Q: The target is cysteine dioxygenase from Alphaproteobacteria: MTYSLDAFAKDLKQVLTQGQSPVQLEESRKLVEKALKDPEFVEANLGETAEGERKIVYEDPDLGFCILTHVYKGAKTGNPHDHGPSWAIYGQAFGETKMTEYDIVEPPQGDKPGKVKERESYKMVPGDARVYQVGDVHCPERQSETRLIRIEGMNMIGVKRTPLVPA

The starting minibinder is: EDELLRRLAGGDPAITAKARAARDRFLDIIAANPDMDSDDAYWVANRLIFDVFPPGSAAFKDLHDMLFDRYQRR

Co-folded model of the target and the binder:
Amino acid sequence: MTYSLDAFAKDLKQVLTQGQSPVQLEESRKLVEKALKDPEFVEANLGETAEGERKIVYEDPDLGFCILTHVYKGAKTGNPHDHGPSWAIYGQAFGETKMTEYDIVEPPQGDKPGKVKERESYKMVPGDARVYQVGDVHCPERQSETRLIRIEGMNMIGVKRTPLVPA
Amino acid sequence: EDELLRRLAGGDPAITAKARAARDRFLDIIAANPDMDSDDAYWVANRLIFDVFPPGSAAFKDLHDMLFDRYQRR
């Protein structure tokens, strides 16, 4: 039996209805791992016909969380960022991403951006899933084609990021 | 595309000019940054539209969708 996108969304909703604390986010991370271990799930959602560097494939009408797919055909590098008032879960489906996490060494104040400094880096490989809590600063680097599934706590249109610059 | 910007602005010439400036600025930024990823592009589009339309409005979303579509088709 194939783990469908609809089943995945329902399982996430059952967890996240209970709360969105680190406990629920860890359980949600395990659901992402389950989805990534199903080759039919990956093919259906992130396979040959999948396109778009950022595509919302599900938005929950009650809780507001979003499931997204990302298909990067070539090298793409982000900048250090959080997701503002939202958390995120990244699930690597194809290729490798170098992820760097940062510490905030000067907090933002009003319009004055905060300053961040590298804390650690690691590689995400197919099957890996990571939770980024609200306020966690991270930066993906992709040297070649990558495909990933992502869960975000809300739709990011019109949402402000924390203003941050390198220290 | 210019006609869409005018409609989003409700025909107001000053707001139309702001929307056009946001689009032109976005296009300049993505052209100067060919390796920019989709998260940064999404944020840049948000930032440029904050001065044009209220967050949460239909016009904000429609302009954001237009800008991000241009990013994806570049």

A: All structures and outcomes here come from computation, not from experimental measurement.

Q: Explain how the binder swap Asp39Thr changes binding.

A: It sharply erodes predicted binding. Asp39, in the binder's third helix, forms salt bridges with the target's Arg54 and Arg150. With threonine, the complex cannot be modelled reliably, probably because a neutral side chain cannot balance those two positive charges.

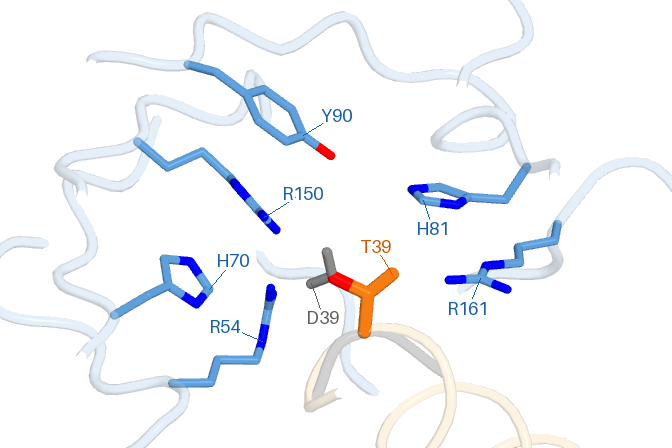
Asp39Thr overlaid on the earlier pose near Arg54 and Arg150, with the old side chain gray, the new one orange and target residues blue. In every panel, a dashed line is a polar contact in that particular model; a bond that most other predictions lack is treated as absent in the text.

Q: How do Pro34Glu and Ser38Arg look for binding?

A: Very poor; predicted binding collapses. The backbone of loop residue Pro34 hydrogen-bonds to the target's Lys76, while Ser38, in helix 3, hydrogen-bonds to the target's Tyr72 and Glu53 backbone. The variant has no dependable placement. Arginine may be too large here, though either swap could be responsible.

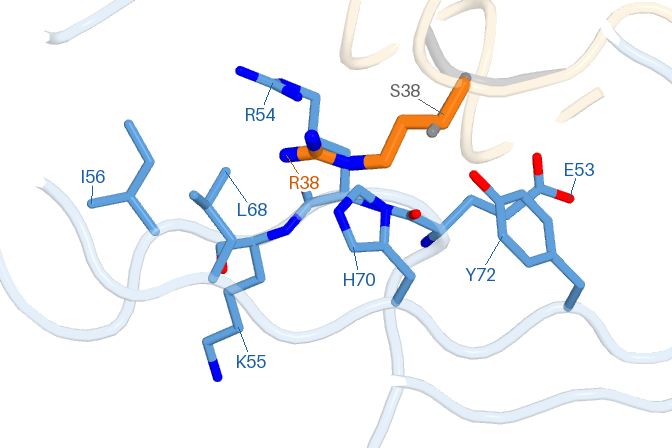
Ser38Arg overlaid on the earlier pose near the target's Glu53, His70 and Tyr72.

Q: Hypothetically, would Pro55Leu with Phe68Asp make this binder worse or better?

A: Far worse, by prediction. Pro55, in a loop, only grazes the target's Gly158, whereas Phe68, in helix 4, rests against the target's Arg54. Losing that aromatic surface or the proline's rigidity might explain why the docking becomes uncertain.

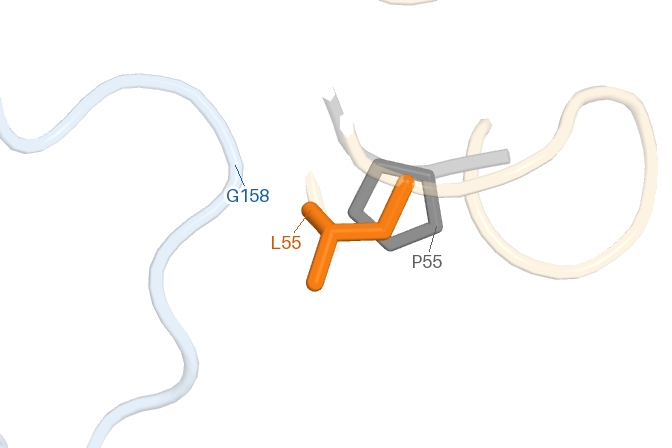
Pro55Leu beside the target's Gly158.

Q: Tell me if Pro34Arg with Phe50Val compromises binding.

A: Yes, severely in the model, which finds no convincing arrangement. Phe50, in helix 3, covers the target's Gly158 and Lys160, and valine may be too short to reach them. Arginine at 34 could also repel the target's Lys76.

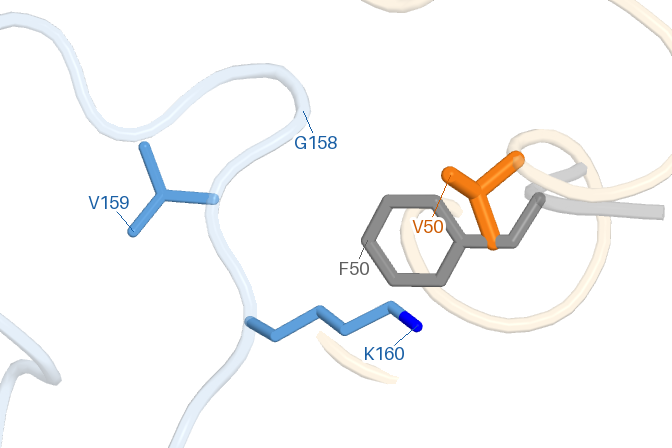
Phe50Val near the target's Gly158, Val159 and Lys160.

Q: What do Asp35Lys and Tyr42Leu do to binding?

A: They boost predicted binding, and this design becomes the current lead. Loop residue 35 keeps its backbone hydrogen bond with the target's Thr77. Leu42, in helix 3, touches the target's Arg54, Met156 and Ile157 just as tyrosine does. Nearby, Asp37 gains contact with the target's Tyr72, and Ser38 with its Arg54 and His70. The fit may be snugger, but neither swap can be credited alone.

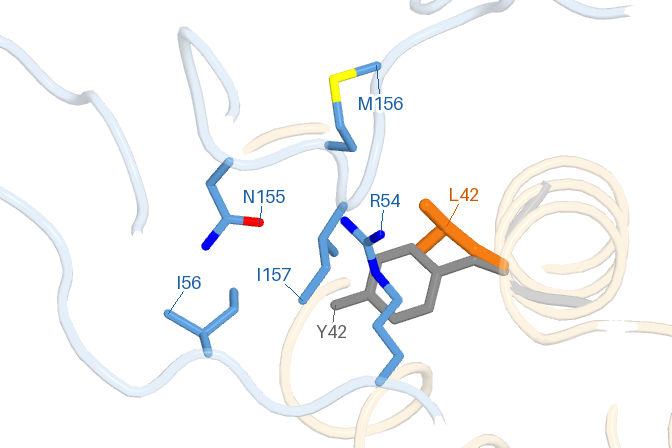
Tyr42Leu among the target's Arg54, Met156 and Ile157.

Q: How does the pair Pro34Ile and Asp37His look?

A: Very poor; modelled binding deteriorates steeply. Position 34 only brushes the target's Lys76 either way. Loop residue Asp37 forms a salt bridge with the target's Arg142 and a hydrogen bond to its Gly78 backbone. Histidine reaches the target's Pro140 but trades those bonds for one hydrogen bond to Arg142, and Ser38 loses its new contacts. The missing negative charge is a likely cause.

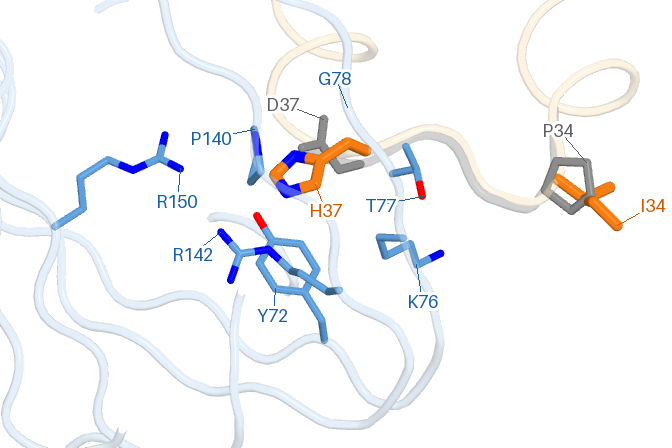
Asp37His and Pro34Ile near the target's Lys76, Gly78 and Arg142.

Q: Would Lys35Gln with Asp40Glu make the binder worse or better?

A: Worse, in the prediction. Gln35 retains the backbone bond to the target's Thr77. Glu40, in helix 3, preserves aspartate's bonds to the target's Asn79 and Arg161 and also touches Gly78, while the binder's Asp39 loses contact with the target's His81. These small shifts do not clearly explain the decline.

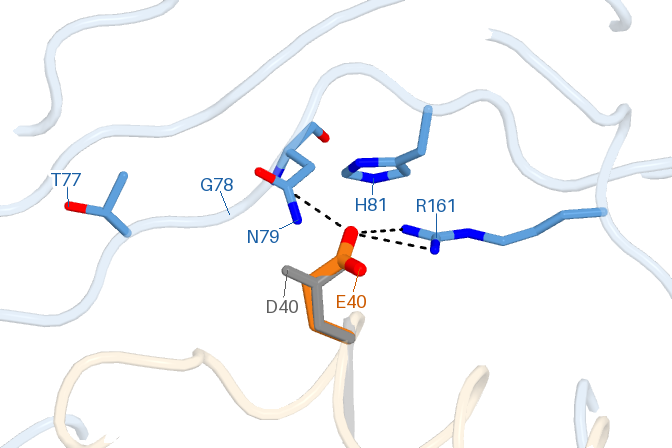
Asp40Glu near the target's Gly78, Asn79 and Arg161.

Q: Do Asp37Thr, Gln72Glu and Arg74Asp together compromise binding?

A: Yes, predicted binding falls drastically, leaving no trustworthy model of the complex. Threonine cannot make Asp37's salt bridge to the target's Arg142. Gln72, in helix 4, hydrogen-bonds to the backbone of the target's Glu53 and Arg54, and glutamate could be repelled by Glu53. Any relief from removing the binder's terminal Arg74, near the target's Lys76, appears insufficient.

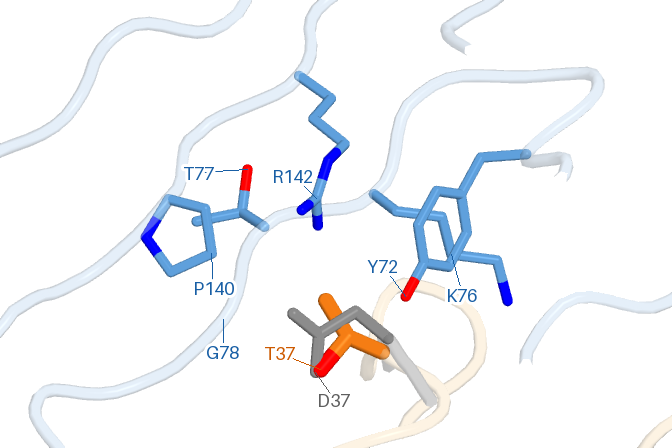
Asp37Thr near the target's Tyr72, Thr77 and Arg142.

Q: Explain briefly how Trp43Gln changes binding.

A: It strengthens predicted binding, giving a new current lead. Trp43, in helix 3, lies against the target's Lys160 and Arg161. Glutamine keeps the Arg161 contact and adds a hydrogen bond to the target's Val159 backbone. A few neighbouring contacts disappear, so a polar partner for that backbone seems to matter more than bulk.

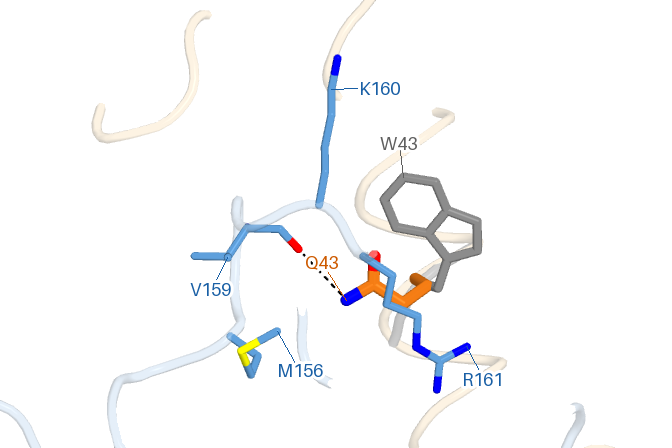
Trp43Gln beside the target's Val159, Lys160 and Arg161.

Q: How do Leu5Ile, Val44Ala and Arg47Asp look for binding?

A: Promising: computed binding improves, and all three join the current lead. Position 5 is in helix 1 and the others are in helix 3; none touches the target consistently, before or after. Asn46 even loses some contact with the target's Gly158, and Arg74 loses a salt bridge to the target's Glu53. The contacts do not explain the gain.

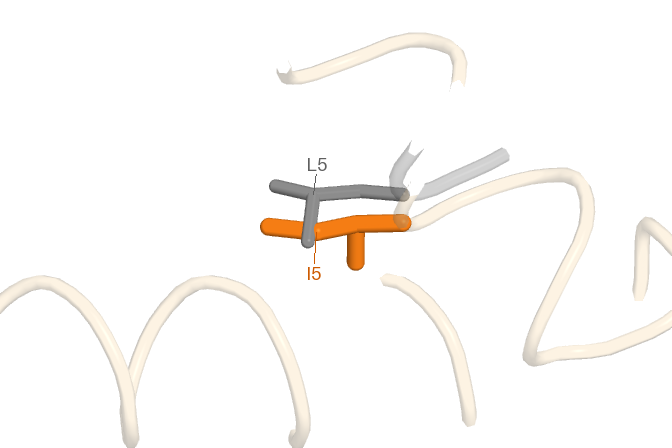
Leu5Ile, with no target residue close enough to draw.

Q: Hypothetically, is the binder worse or better with Ser38Tyr?

A: It is predicted to be worse. Serine's hydroxyl sits in a hydrogen-bond network with the target's His70, Tyr72 and Glu53 backbone. Tyrosine leans on the target's Arg54, His70 and Arg150 instead, keeping only its backbone bond to Tyr72. Asp39 loses its salt bridge to Arg54, and Gln43 its bond to Val159, suggesting that the ring crowds the site.

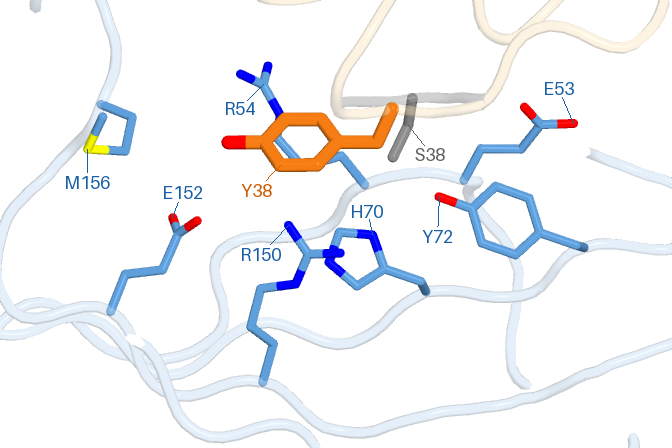
Ser38Tyr near the target's Arg54, His70, Tyr72 and Arg150.

Q: Tell me if Lys35Glu, Tyr71Trp and Arg74Ile compromise binding.

A: Yes, modelled binding weakens. Position 35 loses its backbone bond to the target's Thr77, and Asp37 loses its hold on the target's Tyr72, Thr77 and Gly78. In helix 4, Trp71 still touches the target's Glu53 but lacks tyrosine's hydrogen bond to it, while Ile74 makes no lasting contact. These losses probably outweigh new backbone bonds from Met36 and Ser38.

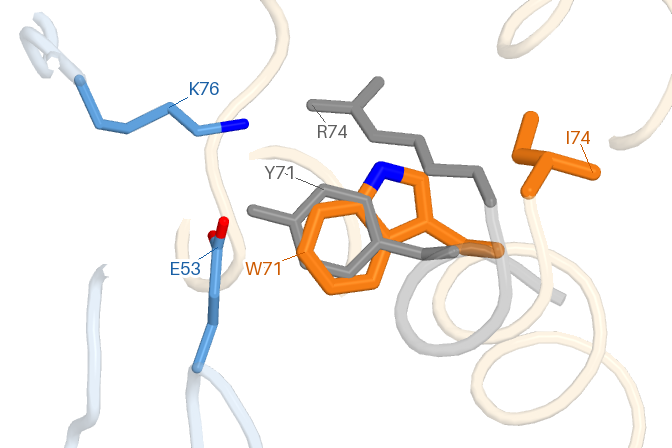
Tyr71Trp and Arg74Ile near the target's Glu53 and Lys76.

Q: How do Lys35Tyr and Met36Gln change binding?

A: They leave predicted binding about as is, so the current lead stays. Tyr35 keeps the backbone bond to the target's Thr77 and adds contact with Ala75. Its loop neighbour at 36 merely skims the target as either residue, which may explain the tolerance.

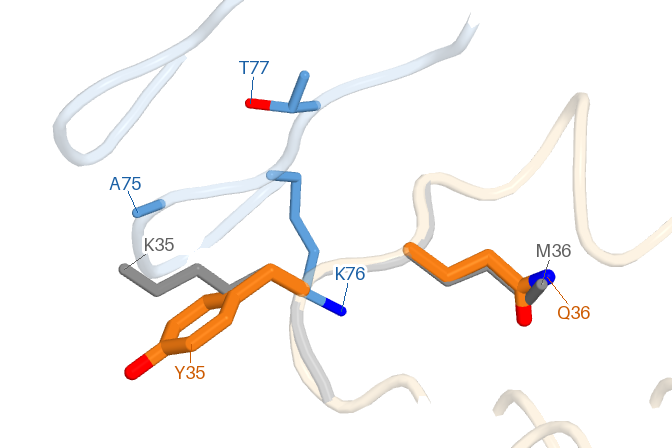
Lys35Tyr and Met36Gln beside the target's Ala75, Lys76 and Thr77.

Q: What is the outlook for Asp39Leu with Asn46Asp?

A: Very poor; predicted binding drops heavily. Leu39 touches the target's His81 and Arg161 but forfeits both salt bridges. Asn46, in helix 3, hydrogen-bonds to the target's backbone at Met156, Gly158 and Val159. Aspartate, lacking the amide's hydrogen donor, keeps only the Gly158 bond. Both swaps plausibly hurt.

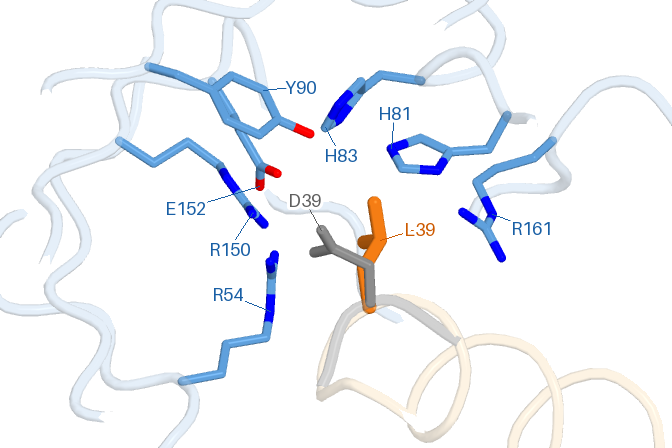
Asp39Leu near the target's Arg54, His81, Arg150 and Arg161.

Q: Would Ser38Pro with Leu42Tyr be worse or better?

A: Worse, according to the model. Proline still touches the target's Glu53 and Tyr72 but makes none of serine's hydrogen bonds, and Asp37 loses several contacts. Tyr42 adds contact with the target's Ile157. The lost bonds are a plausible cause, though the restored tyrosine may contribute.

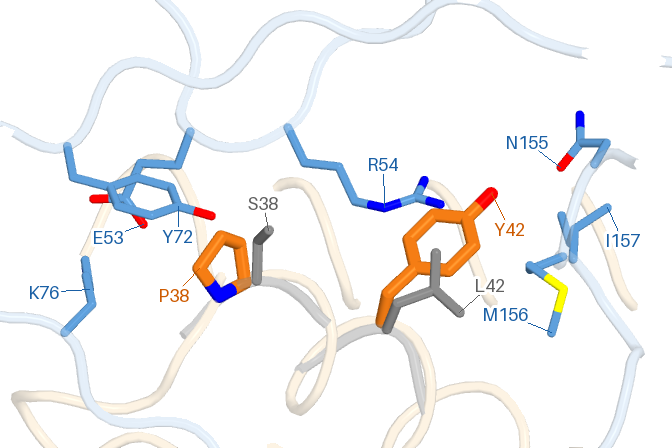
Ser38Pro and Leu42Tyr near the target's Glu53, Tyr72 and Ile157.

Q: Is binding compromised by Lys35Asp, Met36Asp and Leu42Tyr?

A: Yes, greatly in the prediction, with no credible docking. Two swaps undo an earlier gain, putting residues 35 and 42 back as they start. The third, at the lightly engaged position 36, completes a run of three aspartates whose repulsion might distort the binder's loop.

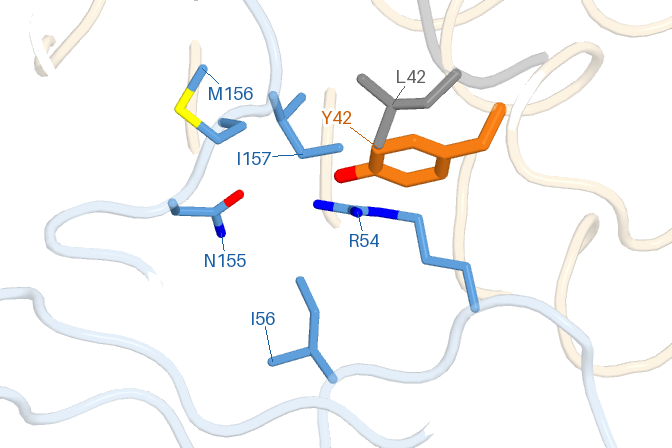
Leu42Tyr near the target's Arg54, Met156 and Ile157.

Q: Explain briefly how Tyr71Asp changes binding.

A: It badly erodes predicted binding. Tyr71 lies against the target's Glu53 and hydrogen-bonds to it. Aspartate gives up both interactions and puts a negative charge beside that glutamate, so repulsion probably adds to the loss.

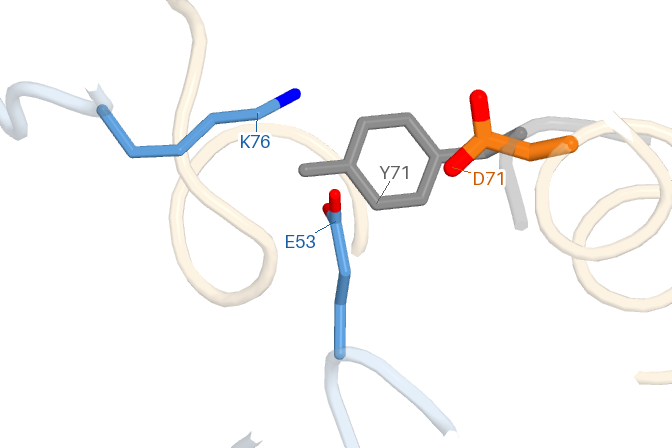
Tyr71Asp near the target's Glu53 and Lys76.

Q: Which design is best overall?

A: The one carrying Leu5Ile, Asp35Lys, Tyr42Leu, Trp43Gln, Val44Ala and Arg47Asp. It is predicted to bind far better than the start, with a confidently modelled interface.

Its sequence is: EDELIRRLAGGDPAITAKARAARDRFLDIIAANPKMDSDDALQAANDLIFDVFPPGSAAFKDLHDMLFDRYQRR

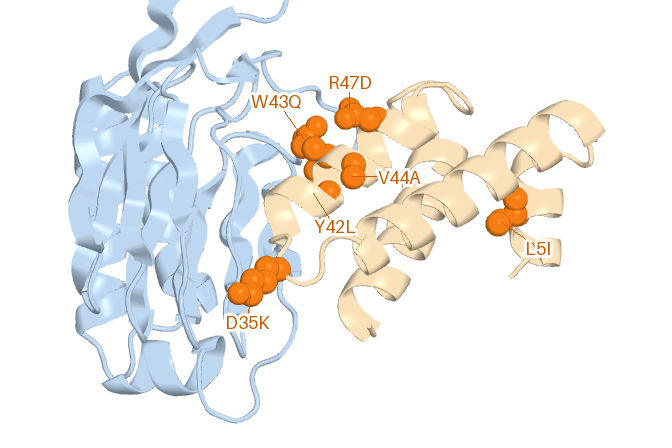
The final complex, with the target pale blue, the binder pale orange and side chains that differ from the start as orange spheres.

Q: What does this target want from a binder?

A: The predictions favor aspartates at binder positions 37, 39 and 40, facing the target's Arg142, Arg54 with Arg150, and Arg161, respectively. Between them, position 38 suits a small hydrogen-bonding serine. The amides of Gln43 and Asn46 engage the target's backbone from Met156 to Val159, and Tyr71 and Gln72 hold the region around its Glu53. Leu42, Phe50, Phe60 and Phe68 supply nonpolar contact, though none is tested alone.

The predictions argue against neutralizing position 37 or 39, putting bulk or proline at 38, and placing a negative charge beside the target's Glu53. Where swaps come in groups, their individual roles remain inferences.